# Fitting an antibody Fv to a VapC family toxin

The surface this Fv covers is a patchwork of helices and loops, with hydrophobic side chains bordered by acidic and basic ones. It belongs to a VapC family toxin from a type II toxin-antitoxin system of a Planctomycetaceae bacterium. However plausible they look, all structures and binding effects here are computed, not measured.

Target sequence: MSERYVLDTDCFTLFQRGHEAVVAHAAAVEDGLAITIVTVDESLTGWYSRVRQSKTPEQLATAYRGLHKSVDALRQMEVLPYSQLAIEEQLRLRQQLPRLGKMDLAIAAIALEFDATLVTRNRIDFEQIPGLKIEDWSQP

Starting Fv: VH: EVQLQQSGAELVRPGASVKLSCTASGFTLTYRYMHWVKQRPEQGLEWIGRIRASYGFIEYDPSFQGKATITADTSSNTAYLELSSLTSEDTAVYYCTRFVILPHILRSYWGQGTSVTVSS VL: DIQMTQSPASLSASVGETVTITCRASGNIENYLAWYQQKQGKSPQLLVYNANKLADGVPSRFSGSGSGTQYSLKINSLQPEDFGSYYCQHPSISTPFTFGGGTKLEVK

The predicted pose of the binder on its target:
């Protein structure tokens, strides 16, 4: 039985930055590791914003280099889709947990659909979601 | 454990075609890239191309366009490399390989290689 | 596309010697460089990734270094099992994978 793990956007950022504990956990699960298309959306949106805000040729070159590296990393990840069923679940969860962000709830809904463990540092908020398995890989 | 098992050696005549296979275990080929690499005698490693079956993504080095055809059968977890219009320049060992490229992580898994000899 | 130029093409050395193999990229590859060892009749095996990180199980006599466009693999105190071919590679998912031309390390 293969265990599947889905990084939230925060944990994917830690992974990209080389956070020691996150990298060690990721290396141990290799093919069990995934992100969602929602994390892809958030990551690319951040880079598009940095490109638009660049004022000098040096800043622009740095922003495009960062975008390029992000695309390379994202293409190697297994990326889970955001289905109509998961969208409907996100809407239902938002009614019950309005303080959680829309994108965080989307990632949780996808994780539930795939019976995956959500990797997040925000256990307190996400443990309110029934049936969601949670791990915090920022700890050894 | 990731393992890549390749088909056996081939002795073929010029002008013919050959189809090599690579069966994966330890991961599902549908959502992962499988790469093919050529190594001629006394020469280095040449990347041929890659396939990821889930979206029909296939990419070739320009020098192998028209020579190589990469396919996959997800039900048998097997990738294929077909070489057409064989010449002596196609005599080589052909490897299938998987690269895990993640932030701060690189791993490679190689098949044992399949020798193709094109002889008149 | 990034081209990899590896030197020397061949190298003769004795057990116990220290050798260095170099790899030059046509543009800045920001330490995304791997080294592979291939023994006669075997598949290539990863030695070094990210320019200076040893793959699991690789002896400490191997070391990688470099930055930008210039990279090196150093083998301290050669052992009989170290003879074979060595390849550098820039693993990039956005372009065709490129390998250096290789270095054949032979016993003197």
């Amino acid at each position: 039985m293969s265990e599947r793990y889905v990084l939230d956007t925060d944990c994917f950022t830690l992974f990209q930055r080389g956070h020691e504990a996150v990298v060690a956990h990721a290396a141990a699960v290799e093919d069990g590791l995934a992100i969602t298309i929602v994390t892809v959306d958030e990551s690319l949106t951040g880079w598009y914003s940095r490109v638009r805000q660049s004022k000098t040729p040096e800043q622009l070159a740095t922003a495009y280099r960062g975008l390029h590296k992000s695309v390379d990393a994202l293409r190697q990840m297994e990326v889970l889709p955001y289905s109509q069923l998961a969208i409907e679940e996100q809407l239902r969860l938002r009614q019950q947990l309005p303080r959680l962000g829309k994108m965080d709830l989307a990632i949780a809904a996808i994780a539930l659909e795939f019976d995956a463990t959500l990797v997040t540092r925000n256990r307190i908020d996400f443990e309110q979601i029934p049936g969601l398995k949670i791990e915090d890989w920022s700890q050894p | 454990e990731v393992q890549l098992q390749q088909s056996g050696a081939e002795l073929v005549r010029p002008g013919a075609s050959v189809k090599l296979s690579c069966t994966a275990s330890g991961f599902t080929l549908t959502y992962r890239y499988m790469h093919w690499v050529k190594q001629r005698p006394e020469q280095g490693l040449e990347w041929i191309g890659r396939i990821r079956a889930s979206y029909g993504f296939i990419e070739y080095d320009p020098s192998f366009q028209g020579k190589a055809t990469i396919t996959a059968d997800t039900s048998s977890n097997t990738a294929y490399l077909e070489l057409s219009s064989l010449t002596s320049e196609d005599t080589a060992v052909y490897y299938c390989t998987r690269f895990v490229i993640l932030p701060h992580i690189l791993r490679s898994y190689w098949g044992q290689g399949t020798s193709v000899t094109v002889s008149s | 596309d990034i081209q990899m130029t590896q030197s020397p093409a061949s190298l003769s050395a004795s057990v116990g010697e220290t050798v260095t193999i170099t790899c030059r990229a046509s543009g800045n590859i920001e330490n995304y460089l791997a080294w592979y060892q291939q023994k006669q009749g075997k598949s290539p095996q990863l030695l070094v990734y990210n320019a200076n990180k040893l793959a699991d199980g690789v002896p400490s006599r191997f070391s990688g270094s470099g930055s930008g466009t210039q990279y090196s693999l150093k083998i301290n105190s050669l052992q009989p099992e170290d003879f074979g071919s060595y390849y550098c590679q820039h693993p990039s998912i956005s372009t065709p994978f490129t390998f250096g031309g290789g270095t054949k390390l032979e016993v003197k």

H: marks the binder's heavy chain and L: its light chain, and residues without a prefix are the target's. Numbering runs sequentially along each chain and follows no antibody scheme.

At the start, CDR-H3 lays H:L102, H:P103 and H:I105 against the target's F15. H:R32, H:R98 and H:R107 face the acidic E30, D31 and E78, while CDR-L3 meets the helix bearing R75 and Q76. Each variant is built on the current lead, initially this Fv, and compared with it.

## The tip of CDR-H3 and the edge of CDR-H2

Variant 1 combines H:R52Q, H:H104Y and L:P96G, which together greatly increase the predicted affinity. At the tip of CDR-H3, H:Y104 keeps the histidine's hydrogen bonds to the Q16 and G18 backbone and its packing on R17, G18 and V23, and the larger ring also rests on Q16. H:R52 only grazed R75, so a neutral glutamine may relieve some repulsion. L:96 has no lasting contact either way.

Elsewhere, H:Y31 settles onto L80, P81 and F114, while H:R32 loses its packing and backbone hydrogen bond at D31 and H:I105 leaves V23. No edit can be credited alone, and all three carry forward as the current lead.

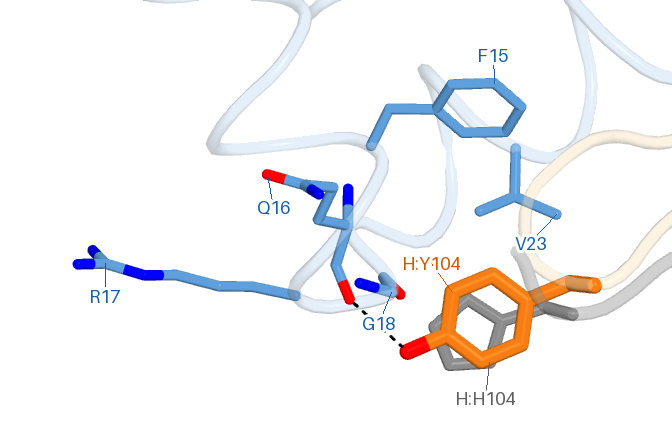
H:H104Y beside Q16, G18 and V23, with the old side chain in gray, the new one in orange and target residues in blue. Throughout, dashed lines are the polar contacts of just the one model drawn; the discussion ignores those that don't recur across predictions.

Variant 2, H:Y55V with H:Y104F, sharply weakens predicted affinity. In CDR-H2, H:Y55 hydrogen-bonds to the V79 backbone and packs on P81, whereas the short valine holds on to neither. H:F104 still covers R17, G18 and V23, but without a hydroxyl it loses the backbone hydrogen bonds. Those lost bonds plausibly contribute.

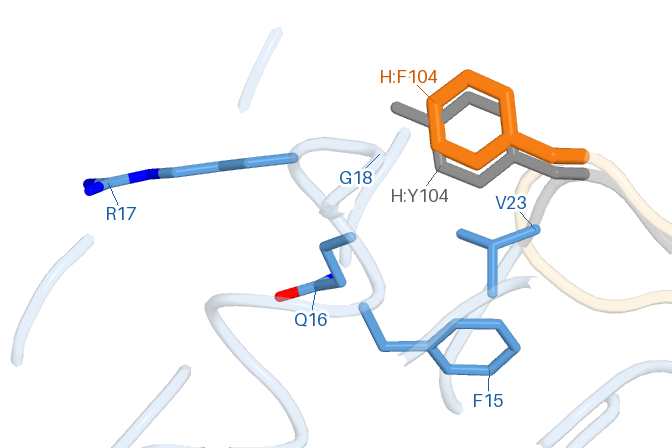
H:Y104F next to Q16, R17, G18 and V23.

Variant 3 places H:Y55W and L:F97N in the current lead, and modelled binding takes a large turn for the worse. Tryptophan replaces the tyrosine at V79 and P81 with a bulkier ring, and asparagine replaces a CDR-L3 phenylalanine that brushed Q76. The complex has no reliable arrangement, so new contacts cannot explain the result.

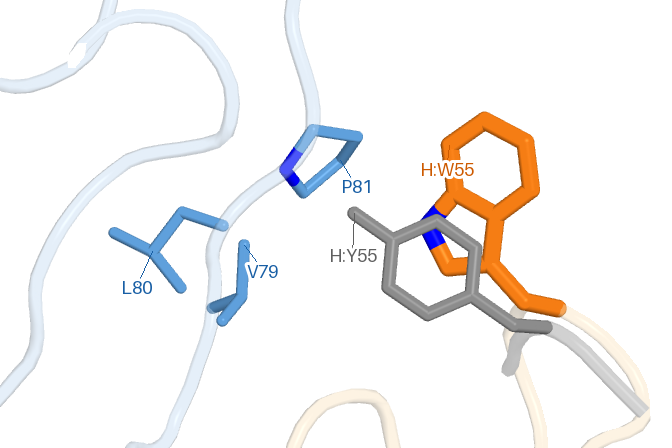
H:Y55W by V79, L80 and P81.

## The F15 and Q76 helices and their surroundings

Variant 4, H:P103N with L:I93L, is likely a major setback. H:P103 sat on F15 and Q16, and L:I93 lay against R75 and Q76, its backbone hydrogen-bonded to Q76. The variant's placement is uncertain. My guess is that asparagine gives up proline's rigidity and nonpolar surface, though the differently branched leucine could also matter.

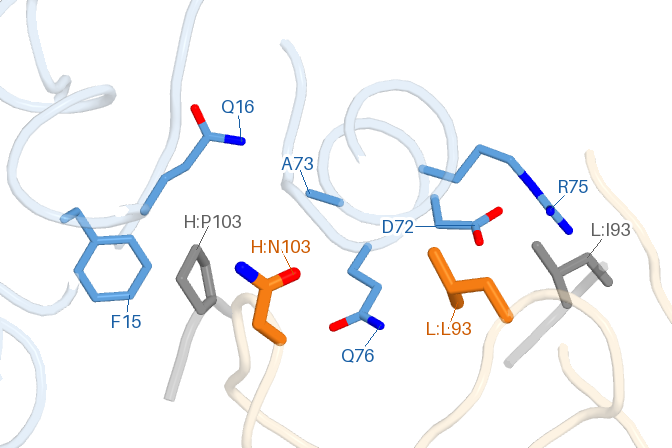
L:I93L and H:P103N with F15, Q16, R75 and Q76.

Variant 5 brings H:Y55I and L:P91I, which presumably make the binder inferior to the current lead. H:I55 drops the tyrosine's contacts with V79 and P81, and L:I91 loses the proline's faint touch on Q76. H:Y31 also leaves L80, and R75 loses its backbone hydrogen bond from H:R50 and its salt bridge with H:E59. The disturbance seems to spread beyond the edited sites.

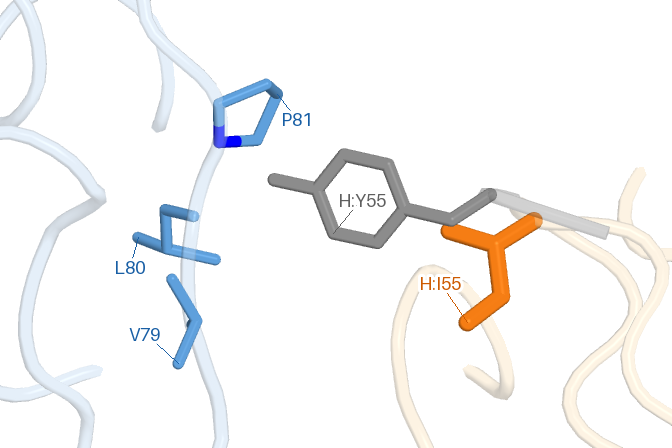
H:Y55I near V79, L80 and P81.

Variant 6 edits the binder by H:F27M, H:R50K and H:Y104R, and it is expected to bind much less strongly. H:27 only skims D31 with either side chain. H:K50 lacks the arginine's hydrogen bond to the R75 backbone, and H:R104 retains only packing on G18, suggesting that a flexible, charged chain is a poor substitute for the ring. The H:Y55–V79, H:E59–R75 and H:I101–Q76 contacts vanish too.

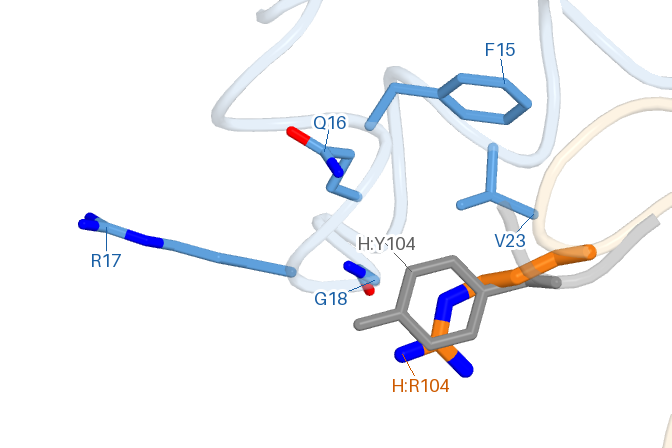
H:Y104R alongside Q16, R17, G18 and V23.

Variant 7, with H:P103Y, H:Y104F and L:F97Y, greatly decreases computed affinity. H:Y103 packs on Q16 and A73 but leaves F15, while H:F104 shifts onto F15 and G18 with no backbone hydrogen bonds. L:Y97 gains a hydrogen bond to Q76, yet H:I101 and L:I93 lose their packing and backbone bond there, respectively, and L:S94 loses its bond to D72. The new bond apparently cannot offset the wider rearrangement.

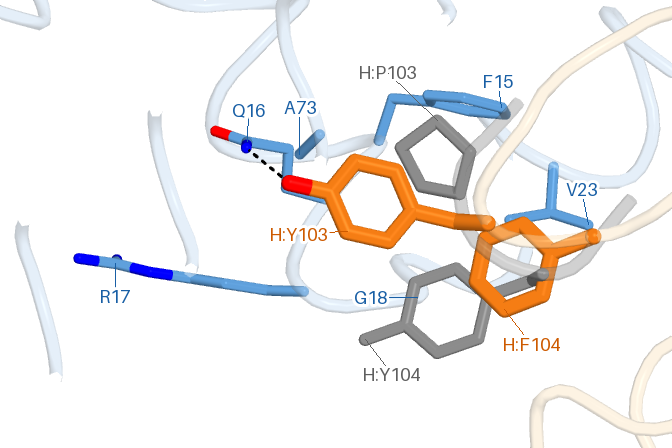
H:Y104F and H:P103Y among F15, Q16, G18 and A73.

## CDR-H1 and the neighboring loops

Variant 8, combining H:Y31N, H:Y104H and H:R107L, weakens predicted affinity by a wide margin. H:Y31 covered the hydrophobic L80, P81 and F114, whereas the small, polar asparagine merely brushes E78 and V79. H:H104 keeps the hydrogen bond to Q16 but not to G18, and H:L107 packs on E30 but cannot make arginine's bond to the A27 backbone. H:F27 gains packing on D31, but the H:R50 and H:E59 links to R75 and the H:Y55 bond to V79 go. Lost hydrophobic cover and hydrogen bonds may both count.

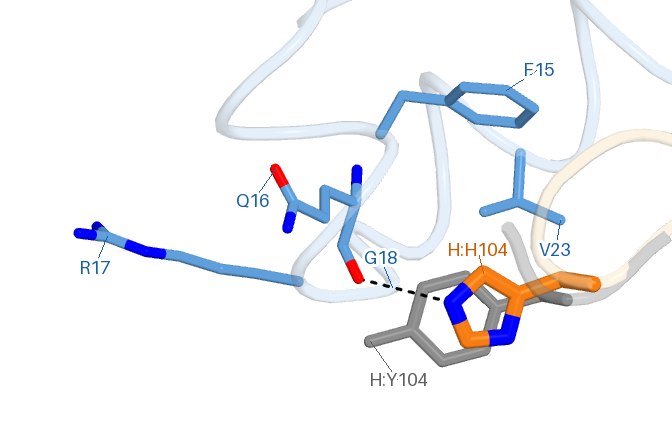
H:Y104H beside Q16, G18 and V23.

Variant 9 puts H:Y31F, H:R98P and L:I93R into the current lead, shifting predicted binding very unfavorably. No trustworthy pose emerges. H:F31 keeps a ring for the L80 patch, but proline removes the H:R98 salt bridge with D31, and L:R93 puts a positive charge where isoleucine lay against R75. Either charge change could hurt.

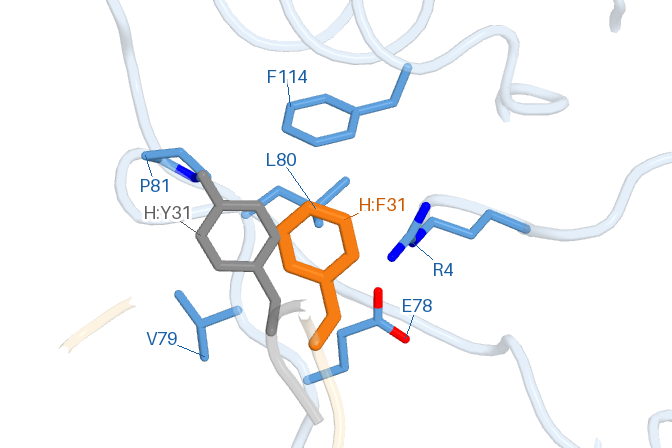
H:Y31F near L80, P81 and F114, with the variant superimposed on the earlier design's pose.

Variant 10, H:Y55S with L:Y32H, is likely a large step back. Serine removes the ring that reached V79 and P81, while L:Y32, in CDR-L1, had no persistent target contact to lose. The binder cannot be placed with confidence, and the cause remains open.

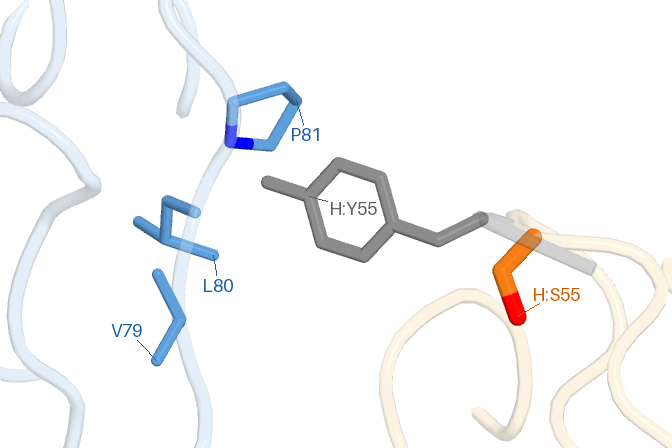
H:Y55S next to V79, L80 and P81.

Variant 11 pairs H:Y31W with H:R32N, presumably making a far poorer binder than the current lead. Tryptophan enlarges the ring facing L80, P81 and F114. Asparagine removes an arginine that, despite sitting near R4, formed salt bridges with D31 and E78. With the docking uncertain, crowding and lost charge pairing are only candidate explanations.

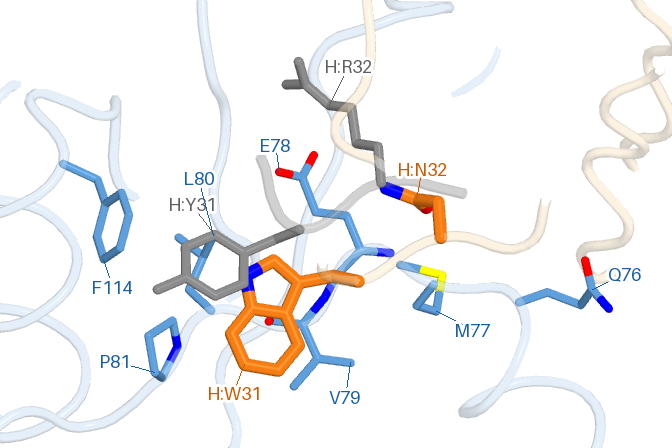
H:Y31W and H:R32N by E78, L80, P81 and F114.

Variant 12 introduces H:F27D and H:Y104F, and the binder is predicted to hold the target much more weakly. Its pose is unresolved. Phenylalanine again removes the hydroxyl at H:104, and aspartate puts a negative charge where H:F27 grazed the acidic D31. It might also unsettle CDR-H1 itself.

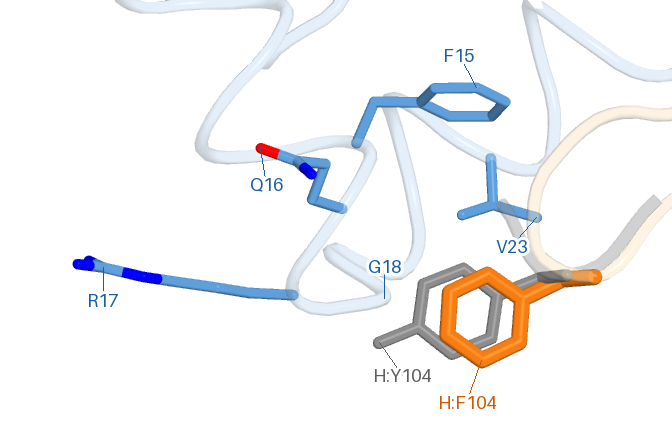
H:Y104F with Q16, R17, G18 and V23.

## The flanks of CDR-H3 and the V79 loop

Variant 13, made of H:I101L, H:P103M and H:R107L, greatly lowers modelled affinity. The original residues packed on Q76, on F15 and Q16, and on E30, respectively, with H:R107 also bonding to the A27 backbone. No dependable complex results, which hints that hydrophobic side chains alone cannot replace this loop's shape and polar contacts.

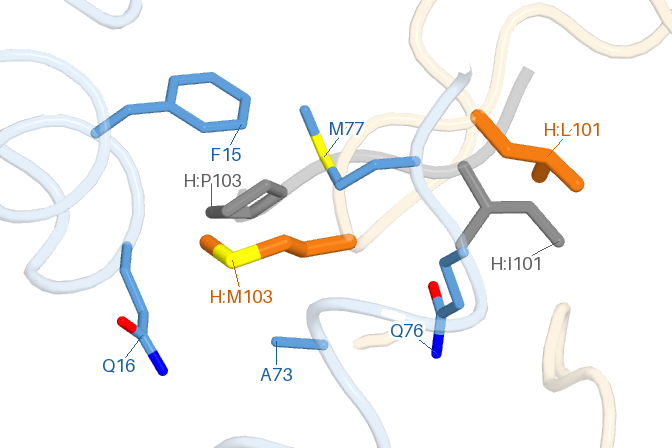
H:P103M and H:I101L near F15, Q16 and Q76.

Variant 14, with H:F27Y, H:Y55L and H:R107H, severely weakens predicted affinity. It adds a hydroxyl near D31, removes the ring at V79 and P81, and puts a shorter, mostly neutral residue by A27 and E30. The last edit could cost a useful anchor, but the pose is too doubtful to tell.

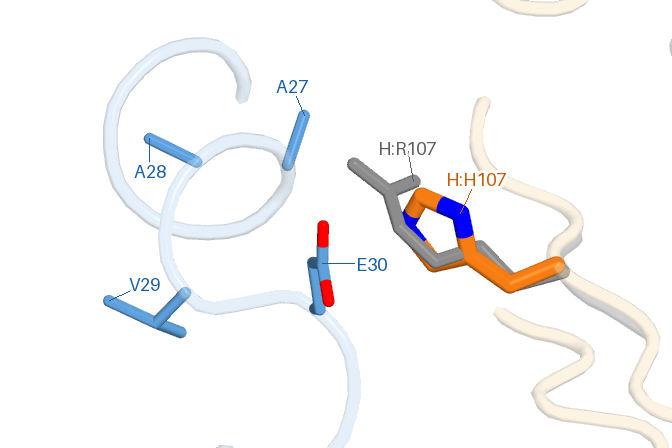
H:R107H beside A27, V29 and E30.

Variant 15 places H:Y55D and L:S92N in the current lead, and predicted binding shifts strongly in its favor. H:D55 gives up V79 and P81 and finds no stable partner, and L:N92 only skims Q76, as the serine did. The gains lie elsewhere: H:R32 hydrogen-bonds to the E3 backbone, the H:Y33 backbone bonds to E78, and H:R98 takes over the E78 salt bridge from H:R32. L:I93 stops packing on R75.

The binder may have reseated slightly, though the edited residues' contacts do not show why. Evidently the tyrosine's contacts are dispensable here, so their loss need not explain the earlier H:55 results. Both edits carry forward into the current lead.

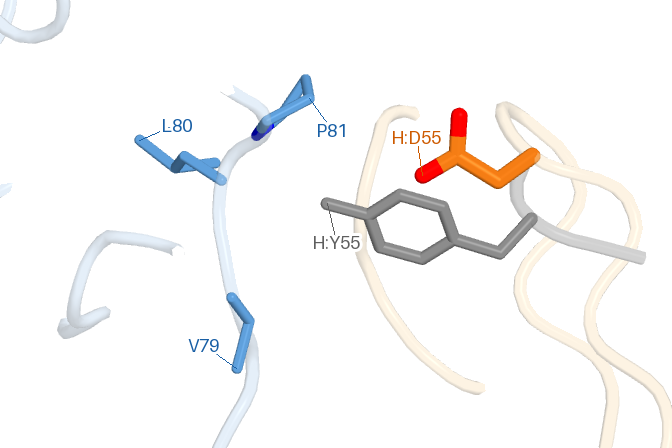
H:Y55D by V79, L80 and P81.

Variant 16, H:D55Y with H:Y104H, is likely a setback. H:Y55 regains V79 and P81, and H:H104 hydrogen-bonds to the backbone of F15, Q16 and G18 but no longer packs on Q16. H:V2 gains contact with E30, and H:T30 with R4. However, H:R32 returns to E78, losing its salt bridge and backbone bond at E3, and H:Y33 releases E78. The arrangement around E3 and E78 may matter more than the restored contacts.

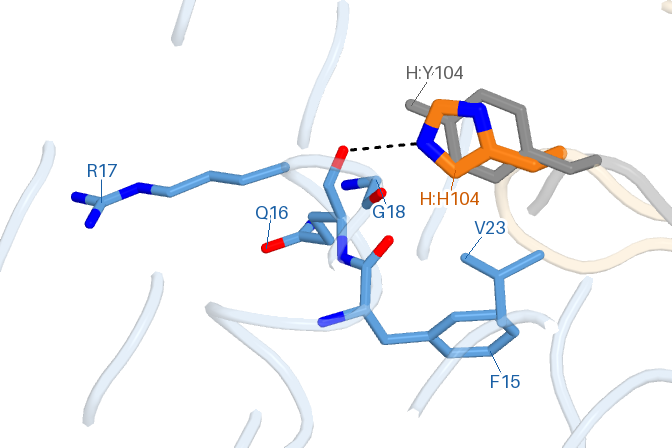
H:Y104H next to F15, Q16, G18 and V23.

## The whole interface

The best design is variant 15, carrying H:R52Q, H:Y55D, H:H104Y, L:S92N and L:P96G. It is predicted to bind far better than the starting Fv, with a confidently modelled interface.

Final Fv: VH: EVQLQQSGAELVRPGASVKLSCTASGFTLTYRYMHWVKQRPEQGLEWIGRIQASDGFIEYDPSFQGKATITADTSSNTAYLELSSLTSEDTAVYYCTRFVILPYILRSYWGQGTSVTVSS VL: DIQMTQSPASLSASVGETVTITCRASGNIENYLAWYQQKQGKSPQLLVYNANKLADGVPSRFSGSGSGTQYSLKINSLQPEDFGSYYCQHPNISTGFTFGGGTKLEVK

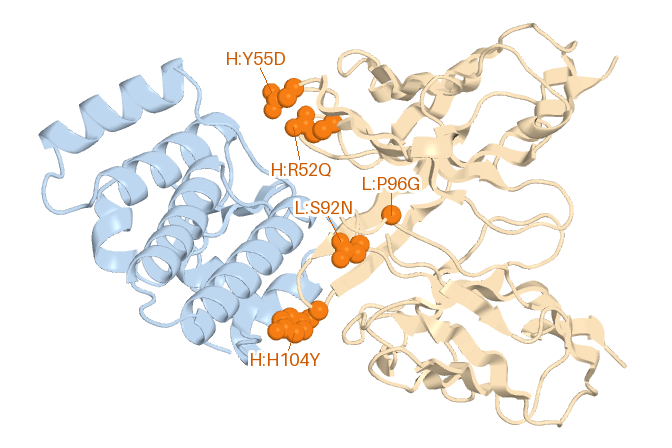
The final complex, with the target in pale blue, the binder in pale orange and side chains that differ from the start as orange spheres.

## What this target wants

Since every variant combines edits, preferences at single positions are inferences. The predictions favor a nonpolar CDR-H3, with H:L102, H:P103 and H:I105 around F15 and H:I101 on Q76. H:104 suits a ring that can hydrogen-bond to the Q16 and G18 backbone, preferably tyrosine, and H:Y31 suits the L80, P81 and F114 patch.

They also favor arginines at H:32, H:98 and H:107, facing E3, D31, E78 and the E30 loop. H:R50 and H:E59 hold R75, L:E30 pairs with K69, and CDR-L3 supplies hydrogen bonds to D72, R75 and Q76. At H:55, aspartate is favored in combination with L:N92, although it has no lasting target contact.

The predictions argue against replacing those arginines or H:P103, putting phenylalanine or arginine at H:104, and trying aliphatic residues, serine or tryptophan at H:55. They also discourage judging an edit by its own contacts, because a local gain can come with losses across the interface.